Interviewer: The target is the cold shock-like protein CspA from Pseudomonadota. Its strands expose aromatic rings among charged side chains, so a binder must cover greasy surface while accommodating charge.

The target sequence is: MPSGTVKWFNDAKGFGFIQPDGGGPDAFAHFSAIQAEGFKTLKEGARVEFELAEGAKGVMATNIRPSNDNTTSPPAPSSPAPETGL

The starting minibinder is: NPGSLEEEEERILKRLIYREARPYFEELKNYIRKNAKSLSERELYNLLVKYFEKAERSVRKKYPKAADEIVSFVLGEQAMEVYNLAKKLMRQ

Here is the predicted structure of the unmutated complex.
């Protein structure tokens, strides 16, 4: 299962990019692909698991959810997001 | 029903949305080609958000009944193309 680190995500426009752990192109992330309950946004630096889908213009992330840290990794206060990793 | 009218109408709508949005993302690609070596990650982020918003506003004005998920997907693909181009050129 692919995993990576959120590079940035704009809450107002609902999109951003994830840097995959193995390298390669950053994966596009849209808010509609975030499937975890209460996790409607992504915090810069958050660890996530996702599936890769081939888009016409690049790689898209789908089924995006917290990675490994589903119990203990609190988000920074500057990026208010549901606590799926806490 | 394979090939239902609803599926064909969605494909047509996606094409129309793409066409409406393309000039904004082409303008941004041209800017990036000229300026990639002096462009920061922060500036790229701000430009993508700005042009996504400009394109979205134009699309919503012309196709106000288009579902948000469809609009976001089509614009997202164009934003992704611009982002990948920018990252390639900035790695120079």
């Amino acid at each position: 299962m692919p995993s990576g680190t959120v590079k940035w995500f704009n809450d107002a426009k609902g999109f951003g990019f994830i840097q995959p752990d193995g390298g390669g192109p950053d994966a596009f992330a849209h808010f509609s692909a975030i499937q975890a309950e209460g996790f409607k946004t992504l915090k810069e630096g958050a660890r996530v698991e996702f599936e890769l889908a081939e888009g016409a213009k690049g790689v898209m992330a789908t089924n995006i959810r917290p990675s490994n840290d589903n119990t203990t990794s609190p988000p920074a206060p500057s990026s208010p997001a549901p606590e799926t990793g806490l | 029903n394979p090939g239902s009218l609803e599926e064909e109408e969605e494909r047509i709508l996606k094409r129309l949305i793409y066409r409406e949005a393309r000039p904004y993302f082409e303008e941004l690609k041209n800017y990036i080609r000229k300026n990639a070596k002096s462009l920061s990650e922060r500036e790229l982020y701000n430009l993508l958000v700005k042009y996504f918003e400009k394109a979205e506003r134009s699309v919503r004005k012309k196709y106000p009944k288009a579902a948000d998920e469809i609009v976001s997907f089509v614009l997202g693909e164009q934003a992704m193309e611009v982002y990948n181009l920018a990252k390639k050129l900035m790695r120079q």

How are replacements judged?

Designer: Each design is compared with the reference, the best so far. All structures and outcomes here are computed predictions, untested by experiment.

Interviewer: What does F to E at position 52, in binder helix 2, do?

Designer: Predicted affinity is higher, and this becomes the reference. Glutamate keeps the ring's contact with target F15 and adds a salt bridge to target K13. Binder S72 and F73 also gain hydrogen bonds, so the benefit may be indirect.

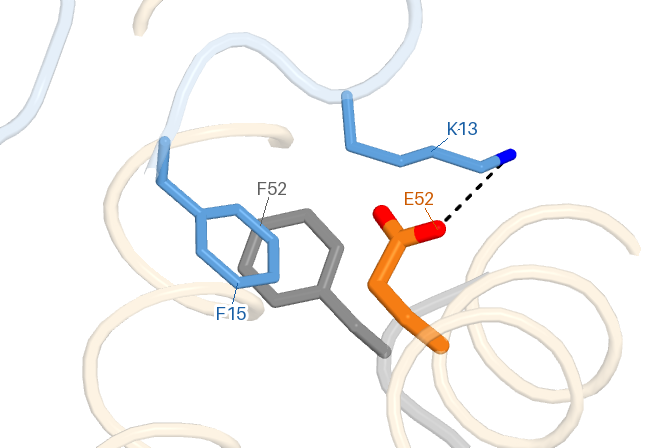
F to E at position 52, with the old side chain gray, the new orange, and target K13 and F15 blue. The close-ups each come from a single predicted structure, whose polar contacts are dashed; the text follows the consensus of the predictions, so the two can differ.

Interviewer: And E to N at position 52?

Designer: It scores about level, so E52 stays. Asparagine still touches target K13 but loses the salt bridge and target F15, suggesting neither is essential.

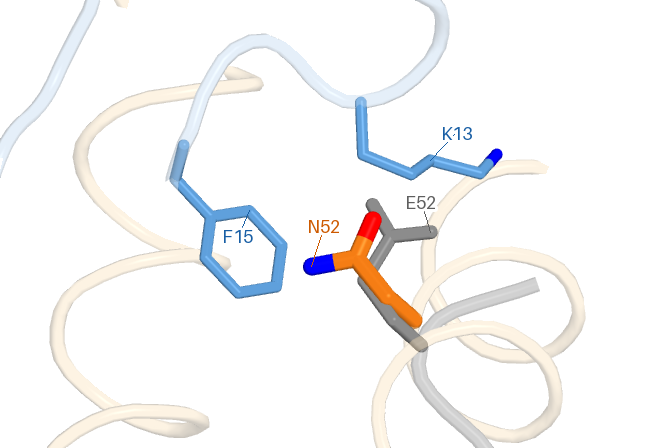
E to N at position 52, beside target K13 and F15.

Interviewer: What about M to Y at position 80, in helix 3?

Designer: The modelled interface improves greatly, and Y80 is carried forward. Methionine lies against target F17, F28, K57, G58 and M60. Tyrosine gives up M60 but adds target D26, A27 and V59, hydrogen bonding to the D26 and V59 backbones. Its broad ring probably fills this site better.

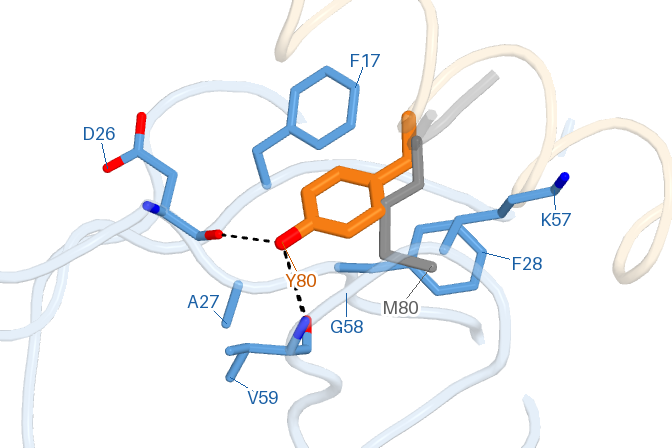
M to Y at position 80, among target F17, D26, F28 and V59.

Interviewer: Then Y to L at position 80?

Designer: This is expected to be a weaker binder. Leucine retains target F17, F28, K57 and G58, but seems too short for D26, A27 and V59, and the hydrogen bonds disappear.

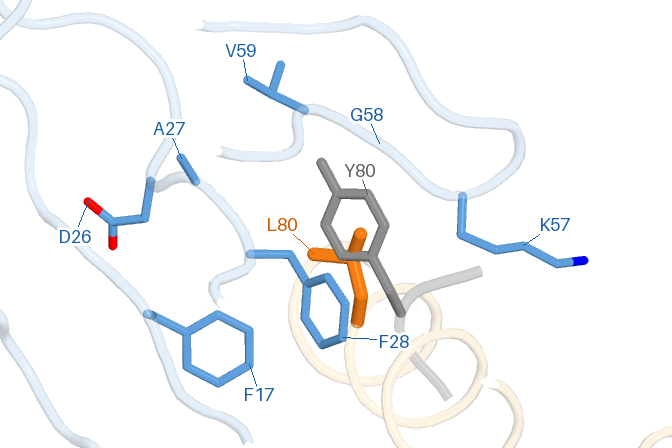
Y to L at position 80, with target F17, D26, A27 and F28.

Interviewer: Next door, E to L at position 81?

Designer: It scores below the reference. Leucine still touches target K57 but cannot form glutamate's salt bridge, and binder Y18 loses its hydrogen bond to that lysine. Charge pairing may help position this target loop.

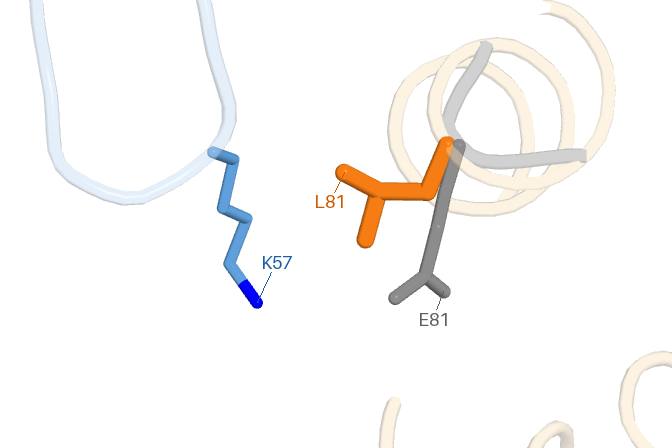
E to L at position 81, beside target K57.

Interviewer: How does Y to I at position 83, also in helix 3, fare?

Designer: Predicted affinity is much lower. Tyrosine rests on target F17 and D26 and hydrogen bonds to target K7 and D26. Isoleucine keeps only F17, having no polar group to offer the charged pair.

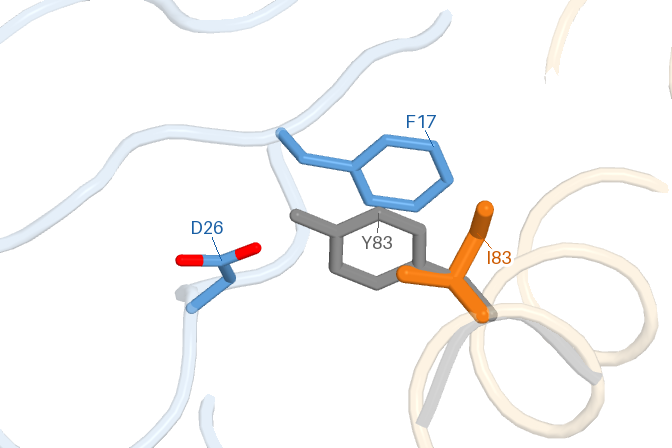
Y to I at position 83, with the old binder overlaid on the new pose, near target F17 and D26.

Interviewer: Suppose Y to D at position 18, in helix 1, comes with E to F at position 52?

Designer: The pair scores above the reference, and both are kept. Aspartate loses tyrosine's hydrogen bond to target K57 and only grazes it. Phenylalanine trades the salt bridge with target K13 for contact with target F15, which E52 no longer reaches once Y80 is present. Neither replacement can be credited alone.

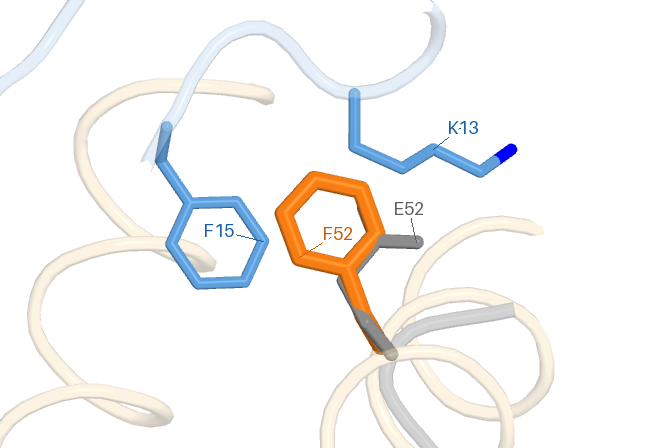
E to F at position 52, beside target K13 and F15.

Interviewer: What follows from S to Q at position 72, in helix 3?

Designer: The modelled interface deteriorates. Serine hydrogen bonds to target H30 and the backbone of target K13. Glutamine bonds to the backbone of target A12 instead, perhaps because it is too long for serine's partners.

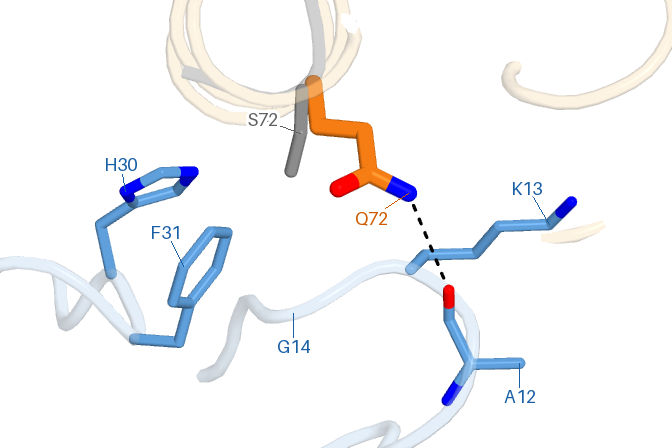
S to Q at position 72, near target A12, K13 and H30.

Interviewer: And F to L at position 52 together with K to Y at position 87?

Designer: That design is expected to be a far weaker binder. Leucine keeps target K13 and F15, while tyrosine, in helix 3, removes a like charge near target K7 but hardly reaches it. Binder Y45 and L48 lose target F17, and binder V49 loses target W8. That loosening may explain the drop, but either replacement could cause it.

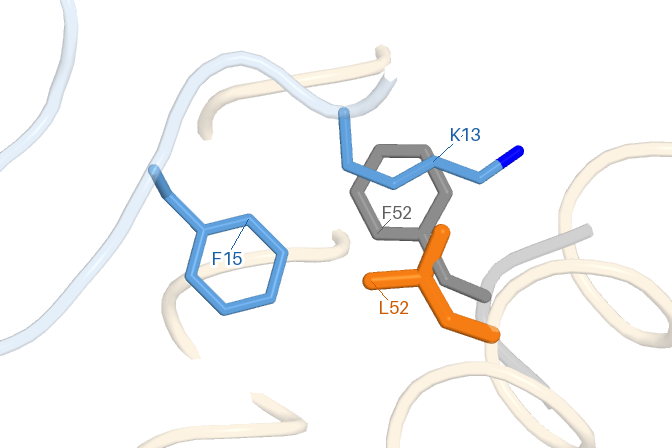
F to L at position 52, beside target K13 and F15.

Interviewer: What about R to A at position 22, in helix 1?

Designer: Predicted affinity is essentially unchanged, and the reference stands. Neither side chain makes lasting contact with the target.

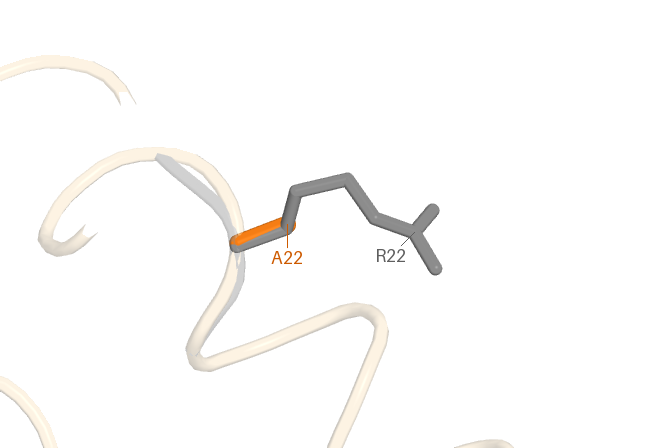
R to A at position 22, with the old binder overlaid on the new pose and no target residue nearby.

Interviewer: And L to P at position 5?

Designer: It scores about the same, so L5 remains. Neither residue engages the target. Proline can disrupt helices, but may be tolerated this early in helix 1.

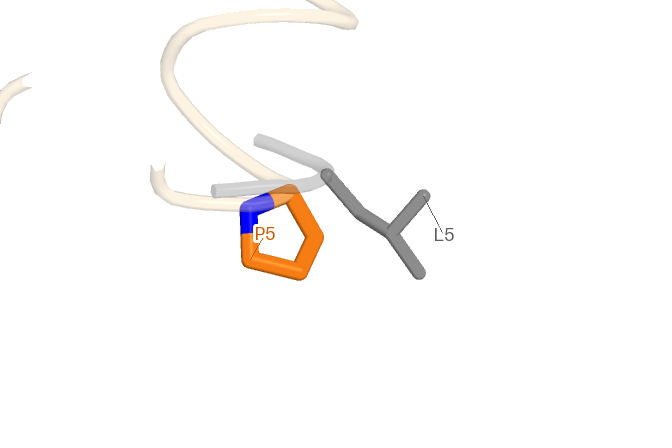
L to P at position 5, with no target residue close enough to draw.

Interviewer: In helix 2, what does Y to R at position 45 do?

Designer: The design scores far below the reference. Tyrosine spans target W8 and F17. Arginine keeps W8 and gains a salt bridge to target E44, but loses F17. The charge pair apparently cannot substitute for a ring covering both aromatics.

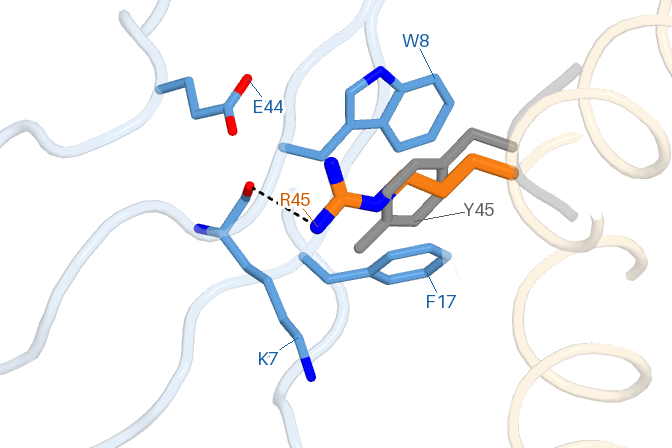
Y to R at position 45, among target K7, W8, F17 and E44.

Interviewer: Along that helix, E to L at position 53?

Designer: The modelled interface is about as good, and E53 stays. Leucine still lies against target K13 without glutamate's salt bridge, so that pairing looks dispensable.

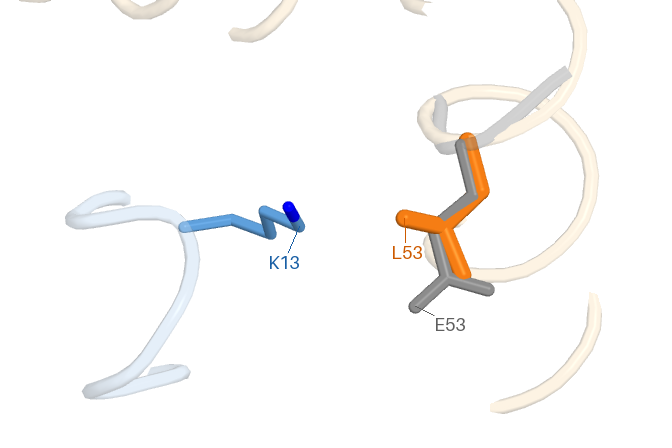
E to L at position 53, beside target K13.

Interviewer: How about F to T at position 73, in helix 3?

Designer: Predicted affinity is far lower. Phenylalanine nestles against target F28, H30 and M60. Threonine keeps the backbone hydrogen bond to H30 and adds another to it, but loses F28 and M60. Nonpolar coverage seems to matter more here than extra hydrogen bonding.

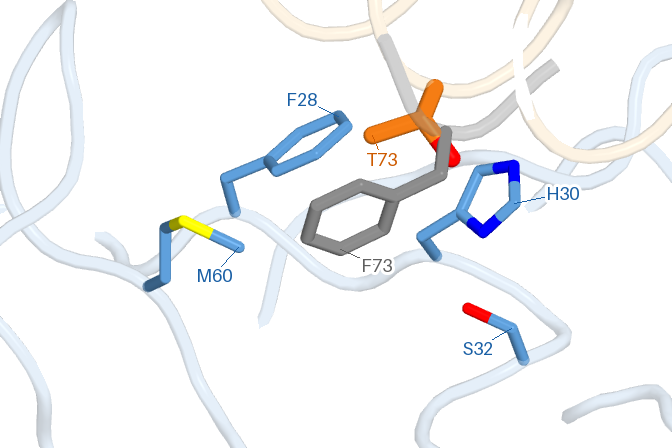
F to T at position 73, among target F28, H30, S32 and M60.

Interviewer: And S to T at position 72?

Designer: It scores on a par with the reference, which keeps serine. Threonine holds the hydrogen bond to target H30, though not the one to the target K13 backbone. Since glutamine loses both, H30 may be the more important partner.

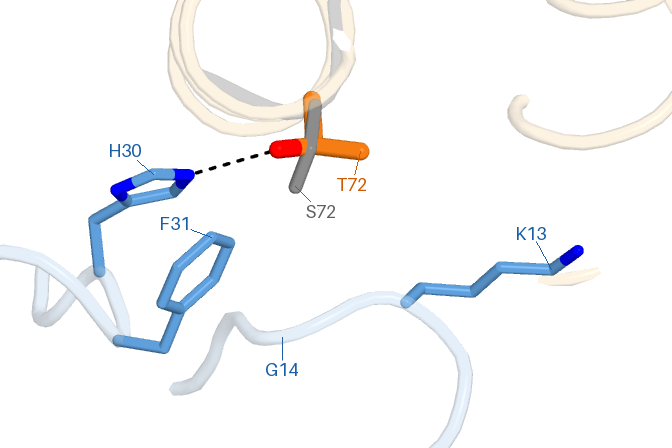
S to T at position 72, near target K13 and H30.

Interviewer: What happens with Y to F at position 80?

Designer: Predicted affinity holds steady, and Y80 stays. Phenylalanine covers much the same surface without the hydrogen bonds to target D26 and V59. Given methionine's and leucine's results, the ring probably supplies most of the benefit.

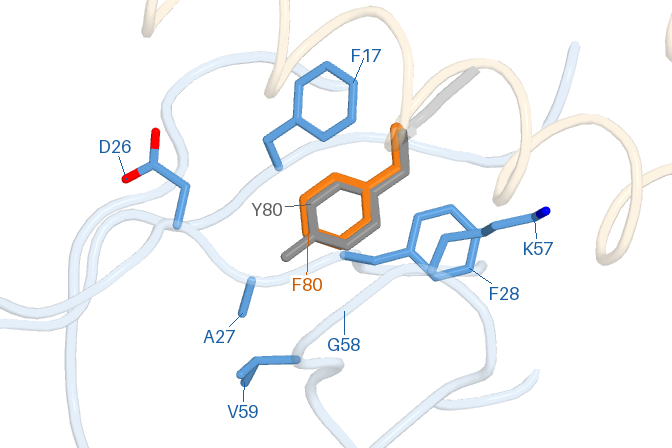
Y to F at position 80, among target F17, D26, F28 and V59.

Interviewer: And Y to W at position 83?

Designer: The modelled interface deteriorates sharply. Tryptophan keeps target F17 and the hydrogen bond to target D26, and reaches target W8, but touches target K7 without bonding to it. Binder Y45 loses F17 and binder V49 loses W8, so the larger ring may crowd helix 2.

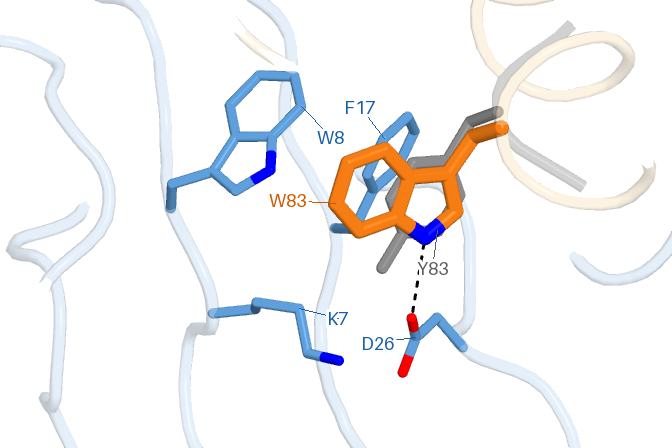
Y to W at position 83, among target K7, W8, F17 and D26.

Interviewer: What of R to K at position 19 with E to V at position 20?

Designer: They score about level with the reference and are not adopted. Both helix 1 positions lack persistent target contact, before and after.

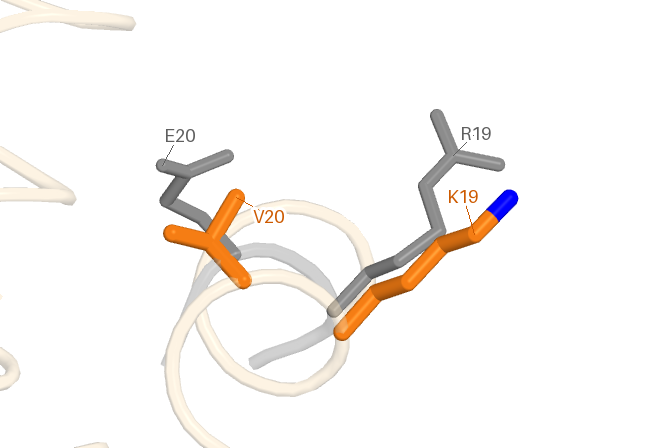
R to K at position 19 and E to V at position 20, with no target residue nearby.

Interviewer: Which design is best overall?

Designer: The one carrying Y to D at position 18 and M to Y at position 80, with position 52 back at phenylalanine. It scores far above the start, and its interface is confidently predicted.

Its sequence is: NPGSLEEEEERILKRLIDREARPYFEELKNYIRKNAKSLSERELYNLLVKYFEKAERSVRKKYPKAADEIVSFVLGEQAYEVYNLAKKLMRQ

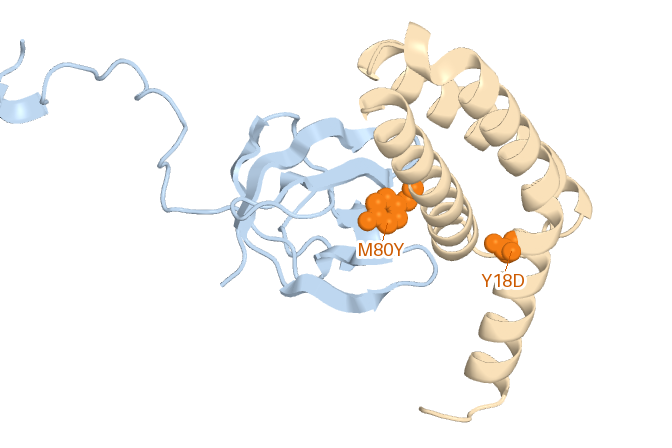
The final complex, with the target pale blue, the binder pale orange, and side chains differing from the start as orange spheres.

Interviewer: So what does this target want from a binder?

Designer: The predictions favor aromatic rings against the target's aromatic face: tyrosine at binder position 45, phenylalanine at 73, and either at 80. Position 83 favors tyrosine, which meets target F17 while bonding to target K7 and D26. Around these, they favor a small hydroxyl side chain at 72 and glutamate at 81, facing target K57. Binder positions 52 and 53 are more permissive, and helix 1 positions away from the target make little difference.

They argue against trading the rings at 45, 73, 80 or 83 for aliphatic or polar side chains, even for a new salt bridge or hydrogen bond, and against oversized residues at 72 or 83.